User: The target is a VapC family toxin from a Nitrospirota bacterium: MNVKKKILLDSYAILAFLNKEKKYQIVLNLLKEARLGKRLLIMNQINAGEVYYHVKKRNLTENFDKFWKTFLMLPIEFICNDFELVIEAAKLKSIHSISFADCFAAATAIKENVSIVTGDPDFKKLKKKVSVEWLGY

The starting nanobody is: QVKLQESGGGLVQPGESLTLSCAVSVRGFRIYQMGWYRQAPGKQREMVASIINPYYPRYLDSVKGRFTVSRDNTKNTVKLQMNSLKPEDTAIYYCNAIATKGSDAYDYWGQGTQVTVSS

The predicted pose of the binder on its target:
């Protein structure tokens, strides 16, 4: 029985990978490990929605439908949001000056007991609650 | 706890169809991935189909276009629709799940169901 490490990707991580930003290779390597069955990747559906509208709104691709199909085919489990999870995200939002979408990523990571891969500095505000694997800084 | 029970195997003629079903009983875990493996006599167990999310399942090349895996997360059930069956598809088919508790993940296996395609 192999213990496989689970890790959460937020929208920042996906966008950094797509734009080949500094340290994008960390995300690329995680995706390769997941394809090989050596790592489990999760992402909150709210943060997948952020990928959708950031790519579309900023016109980052010539063929959006092809991009979206390709994104959904990544070896990532997209985590649904039941009411309990929404409330956990809301509790974080009530205390911290970060976006509600980031609160969903954080609440998911806490519930799943995993680290978040991100370069979004807003996650420093959650340093006591969430482990972060930084994509730079 | 995670328990898997396959059903739907049997003896069929070439070109016929079967639907395998796997009922998953889970407590204290979340199911990350479900799939189907098969093992023919004298051969190693091989992945036939797997599904993490419903948008793009993965398949063994030799079954693409003939087999369809689907997952009902509400019922924790995975199904394998097997169309255009060939004698080479004869094997014991095993349901597999990767389940997580916290940061750790574990593989679980059913006992298998026999599929025999007569020549």

Where do they meet?

Advisor: The binder's CDR1 lies near target Glu77 and Glu112, CDR2 along Leu72 to Phe78, and CDR3 beside Val3, Lys6 and Leu40. Numbering is sequential, not an antibody scheme. All structures and binding outcomes here are computed, not measured.

User: What about changing the binder's Tyr55 to Lys, Tyr56 to Thr and Tyr106 to Leu?

Advisor: Tyr55 rests against target Leu72 and Tyr56 against Met73, while Tyr106 has no steady partner. Predicted affinity falls sharply, with no reliable placement of the binder. Losing aromatic cover over that hydrophobic patch may be responsible.

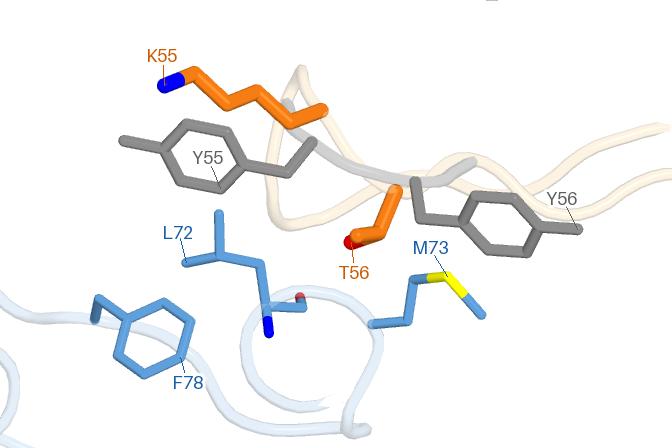
Tyr55 to Lys and Tyr56 to Thr are overlaid on the parent's pose, with old side chains gray, new ones orange, and target Leu72, Met73 and Phe78 blue. Here and below, any dashes link polar atoms that lie close in one sampled model; the text follows the consensus of the predictions, so the two can differ.

User: And Arg30 to Gln with Ser103 to Thr?

Advisor: Arg30 forms salt bridges with target Glu77 and Glu112, and Ser103 grazes the Lys6 region. The step is predicted to be strongly deleterious and leaves the pose uncertain, perhaps because neutral glutamine cannot replace those bridges.

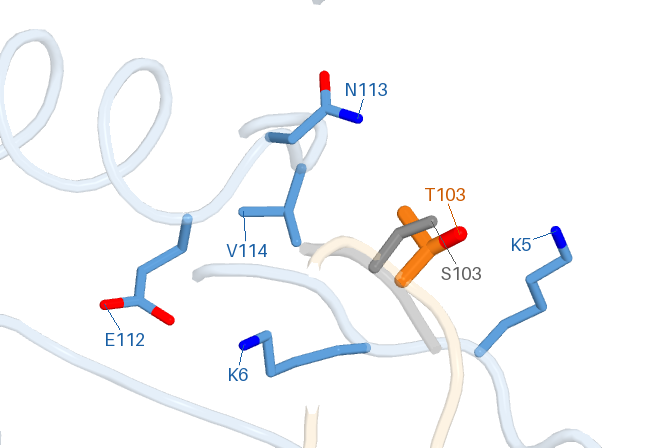
Ser103 to Thr is overlaid on the parent's pose near target Lys6 and Glu112.

User: Ser103 to Asn with Asp107 to Glu?

Advisor: Ser103 touches only lightly, and Asp107 has no steady contact. Predicted affinity rises, making this the parent for further steps. Asn103 hydrogen-bonds to the target Lys6 backbone and pairs backbones with Glu112, while Glu107 brushes Met1. The new bonds may help, though neither change is isolated.

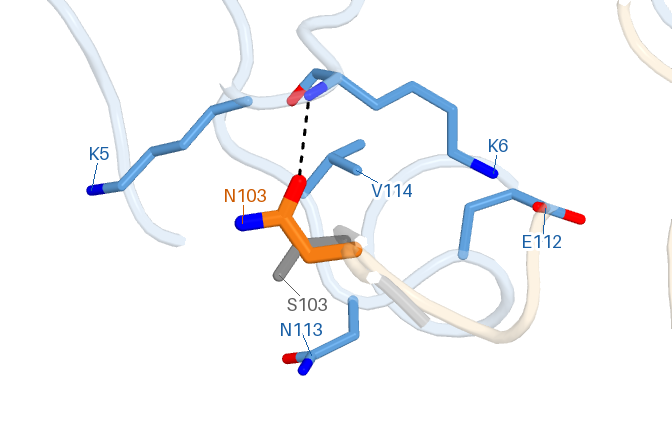
Ser103 to Asn appears beside target Lys6, Glu112 and Asn113.

User: How about Arg30 to Asp, Ile31 to Asn and Tyr56 to Glu?

Advisor: Arg30 bridges the target glutamates, Ile31 grazes Glu77, and Tyr56 covers Met73 to Pro75 while hydrogen-bonding to Arg35. Predicted affinity drops steeply, without a dependable pose. Plausibly, Asp30 repels the glutamates and Glu56 suits the hydrophobic patch poorly.

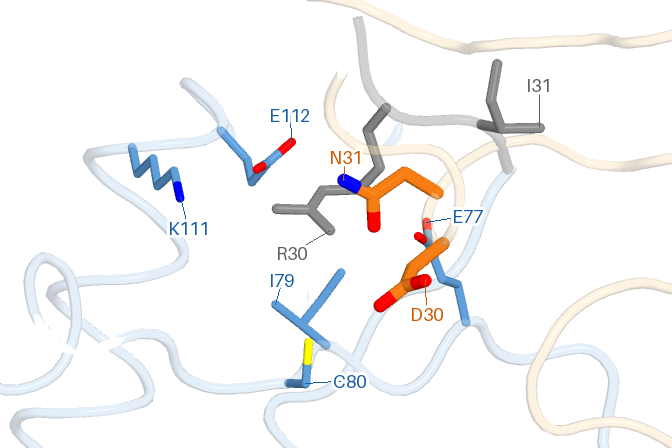
Arg30 to Asp and Ile31 to Asn are overlaid near target Glu77 and Glu112.

User: What does Ala105 to Gly do?

Advisor: Ala105 skims target Met1 and Leu40. This single change is predicted to be beneficial and is carried forward. Gly105 makes a backbone-to-backbone hydrogen bond with target Lys4, and binder Ile98 settles against Lys4 and Leu40, although Arg30 loses some packing. Removing the methyl probably lets the backbones approach.

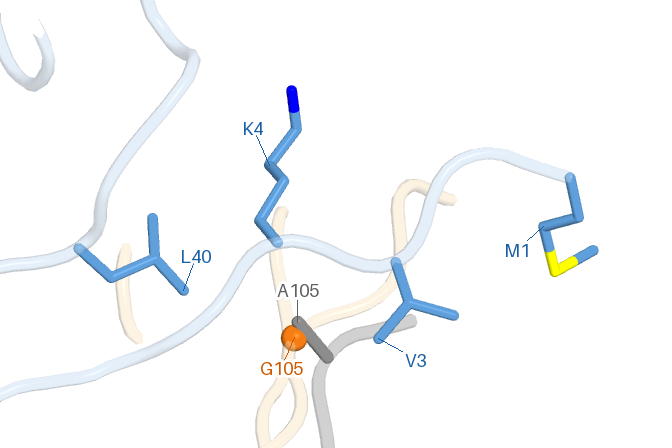
Ala105 to Gly is shown with target Met1, Lys4 and Leu40.

User: Arg30 to Tyr with Asn103 to Asp?

Advisor: Arg30 still holds both salt bridges, and Asn103 bonds to the target Lys6 backbone. The pair is predicted to be highly deleterious. No clear pose emerges, but removing positive charge and adding negative charge near target Glu112 could explain it.

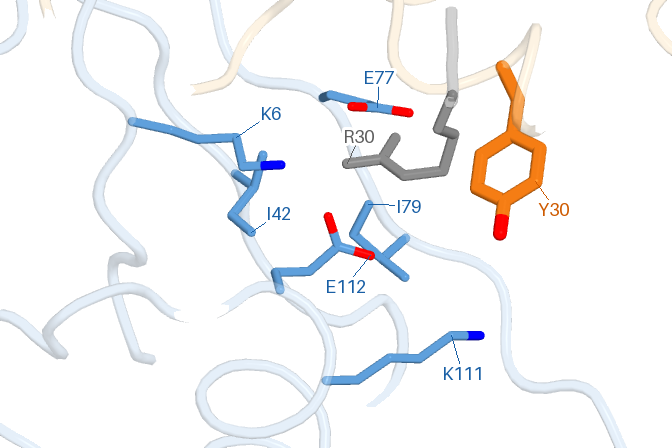
Arg30 to Tyr is overlaid beside target Glu77, Ile79 and Glu112.

User: And Arg30 to Val with Tyr56 to Trp?

Advisor: Arg30 pairs with the glutamates, and Tyr56 lies across target Met73, Leu74 and Pro75. Predicted affinity falls greatly. Val30 finds no steady partner, and Trp56 meets target Leu72, which binder Tyr55 no longer covers. Both lost charge pairing and rearranged packing may contribute.

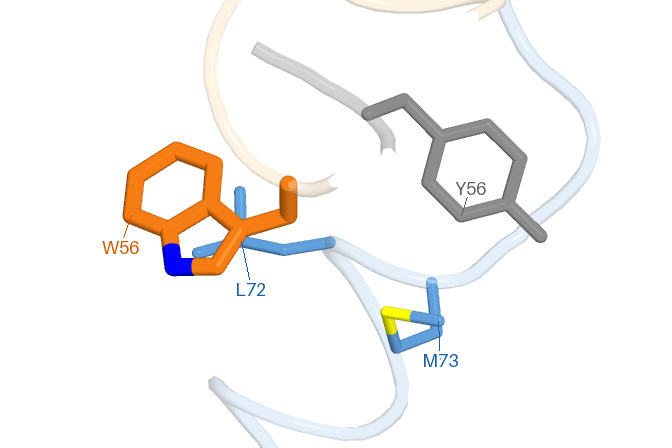
Tyr56 to Trp appears near target Leu72 and Met73, with the parent overlaid on the new pose.

User: What about Pro57 to Ile, Ala99 to Leu and Asn103 to Ala?

Advisor: Only Asn103 has steady contacts, bonding to target Lys6 through both backbone and side chain. Predicted affinity rises, and this becomes the parent. Ala103 keeps the backbone bond, and binder Arg30 regains packing against target Glu77 and Ile79. Ile57 and Leu99 make no steady contact, so any contribution from them is presumably indirect.

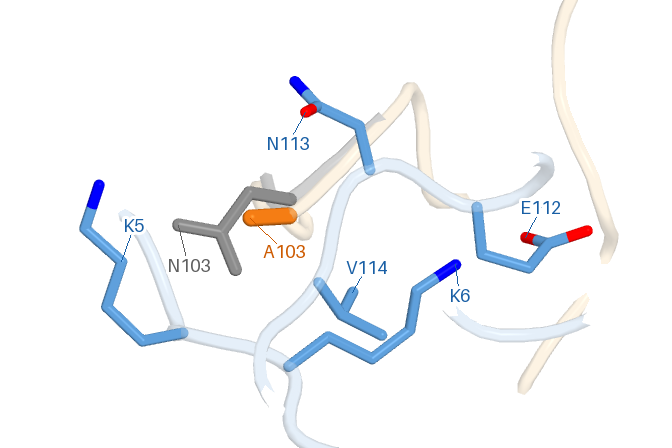
Asn103 to Ala is shown beside target Lys6, Glu112 and Asn113.

User: Asn53 to Ser with Gly102 to Ala?

Advisor: Asn53 hydrogen-bonds to the backbones of target Leu72 and Ile76 and touches Phe78, while Gly102's backbone bonds to Lys6. A large fall in affinity is predicted. Ser53 merely grazes Leu72, whereas Ala102 keeps its bond and adds contact with Asn113. Serine may be too short to span asparagine's partners.

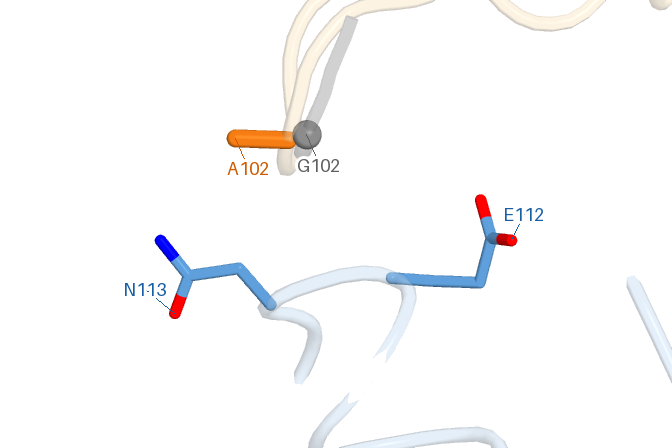
Gly102 to Ala appears with target Glu112 and Asn113.

User: How about Tyr55 to Asp and Thr100 to Ile?

Advisor: Tyr55 covers target Leu72 and Met73, and Thr100 hydrogen-bonds to Lys6. This step is predicted to be severely deleterious, with no trustworthy pose. Likely factors are a charge beside hydrophobic residues and the loss of threonine's hydroxyl.

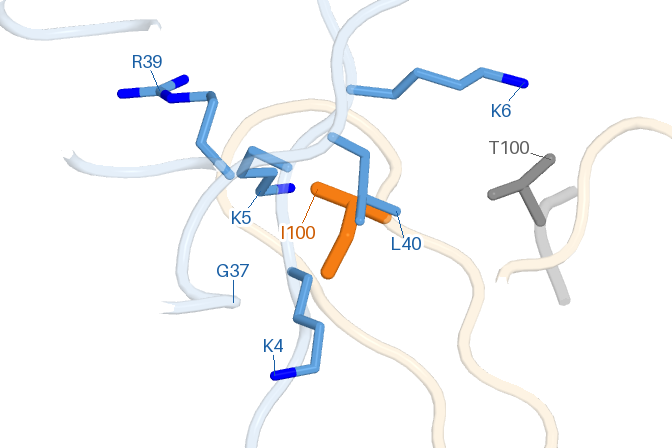
Thr100 to Ile is overlaid near target Lys6 and Leu40.

User: Tyr56 to Thr, Gly102 to Arg and Asp104 to His?

Advisor: Tyr56 spans target Met73 to Pro75, Gly102 bonds to Lys6, and Asp104 touches Val3 and forms a salt bridge with Lys5. Predicted affinity falls markedly. Thr56 hydrogen-bonds to the Leu72 and Leu74 backbones, Arg102 keeps the Lys6 bond, and His104 retains only Val3. The new bonds apparently cannot offset the lost packing and salt bridge.

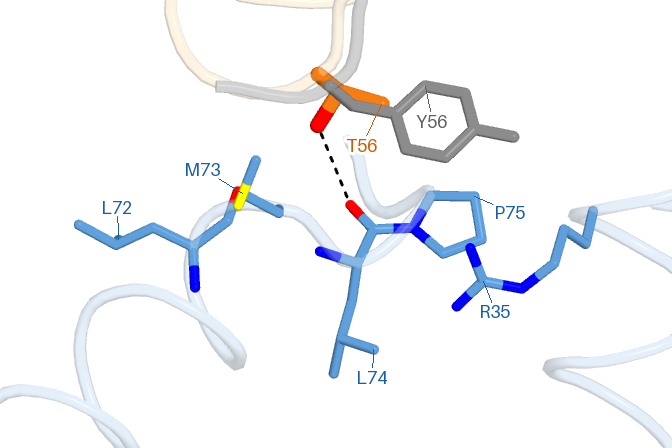
Tyr56 to Thr is shown along target Leu72 to Pro75.

User: And Tyr55 to Met with Ala103 to Leu?

Advisor: Tyr55 sits on target Leu72 and Met73, and Ala103 pairs backbones with Lys6. The prediction is strongly deleterious, and the pose is unresolved. Methionine may replace the ring poorly, or leucine may crowd the backbone pairing.

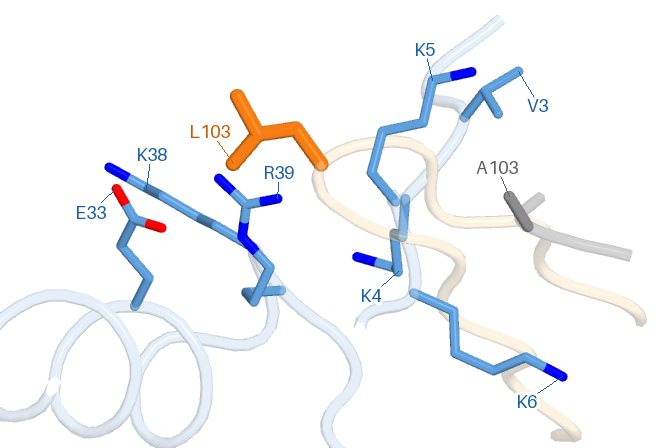
Ala103 to Leu is overlaid beside target Lys4, Lys5 and Lys6.

User: Thr100 to Val with Gly105 to Thr?

Advisor: Thr100 bonds to target Lys6, and Gly105 to Lys4. Predicted affinity ends up far below the parent's. Val100 only brushes Lys6 and Leu40, while Thr105 touches Leu40 and bonds to the Lys4 backbone through its side chain instead. Losing both the hydroxyl at 100 and the backbone pairing at 105 may outweigh those additions.

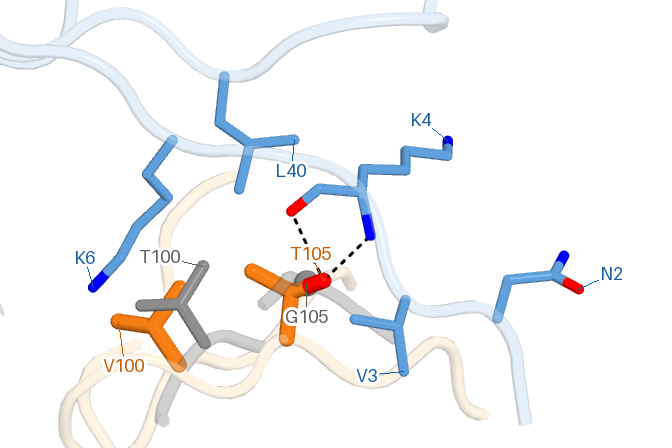
Thr100 to Val and Gly105 to Thr appear with target Lys4, Lys6 and Leu40.

User: What about Gly102 to Ala with Asp104 to Glu?

Advisor: Gly102 bonds to target Lys6, and Asp104 engages Val3 and Lys5. The step is predicted to be deleterious. Those contacts all persist, and Ala102 adds one with Asn113, so the contacts do not explain the decline.

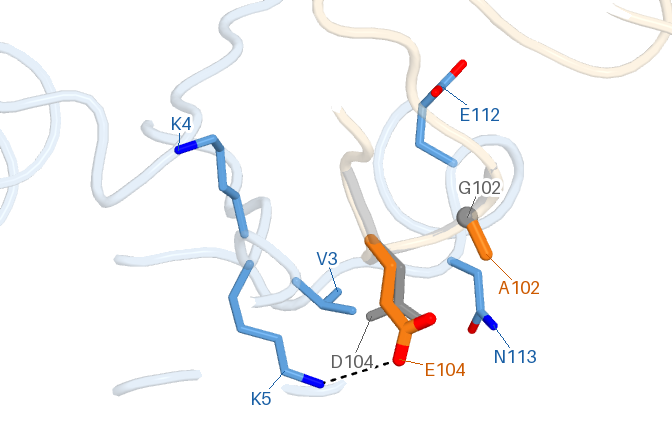
Gly102 to Ala and Asp104 to Glu are shown with target Val3, Lys5 and Asn113.

User: Gly28 to Asp with Ala103 to Ser?

Advisor: Gly28 has no steady partner, and Ala103 pairs with the target Lys6 backbone. Predicted affinity falls sharply, with no reliable pose. The cause is unclear, though replacing glycine could reshape CDR1.

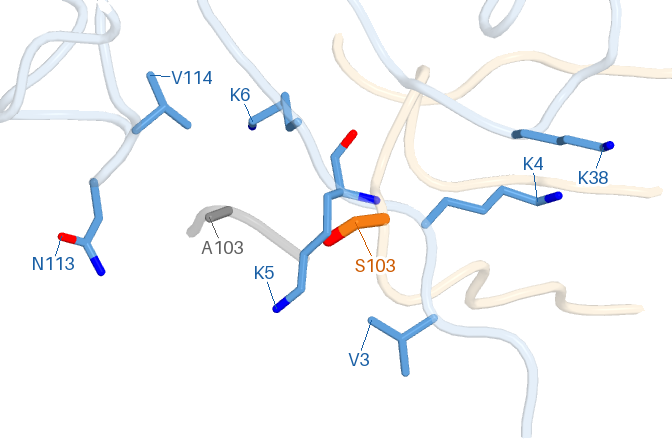
Ala103 to Ser is overlaid near target Lys5, Lys6 and Asn113.

User: Which design is best overall?

Advisor: The one carrying Pro57 to Ile, Ala99 to Leu, Ser103 to Ala, Ala105 to Gly and Asp107 to Glu. Its interface is confidently modeled, and its predicted affinity is far above the start's: QVKLQESGGGLVQPGESLTLSCAVSVRGFRIYQMGWYRQAPGKQREMVASIINPYYIRYLDSVKGRFTVSRDNTKNTVKLQMNSLKPEDTAIYYCNAILTKGADGYEYWGQGTQVTVSS

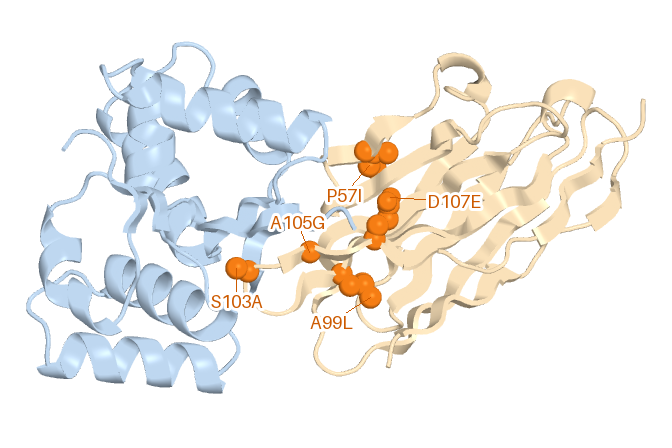
The whole complex shows the target pale blue, the binder pale orange, and side chains differing from the start as orange spheres.

User: What does this target want from a binder?

Advisor: The predictions favor a positive Arg30 facing target Glu77 and Glu112, tyrosines at binder 55 and 56 over target Leu72 to Pro75, and the Asn53 amide reaching the neighboring target backbone. Binder Tyr32 and Ile52 also pack at the interface but are never varied.

In CDR3, they favor backbone pairing with target Lys4 and Lys6, with small residues at 102, 103 and 105, a hydroxyl at 100 for Lys6, and Asp104 for Lys5. They disfavor designs that remove Arg30, put charges on the hydrophobic patch or enlarge Gly102, Ala103 or Gly105. Only Gly105 is supported by an isolated change, so the other preferences are inferred from combinations.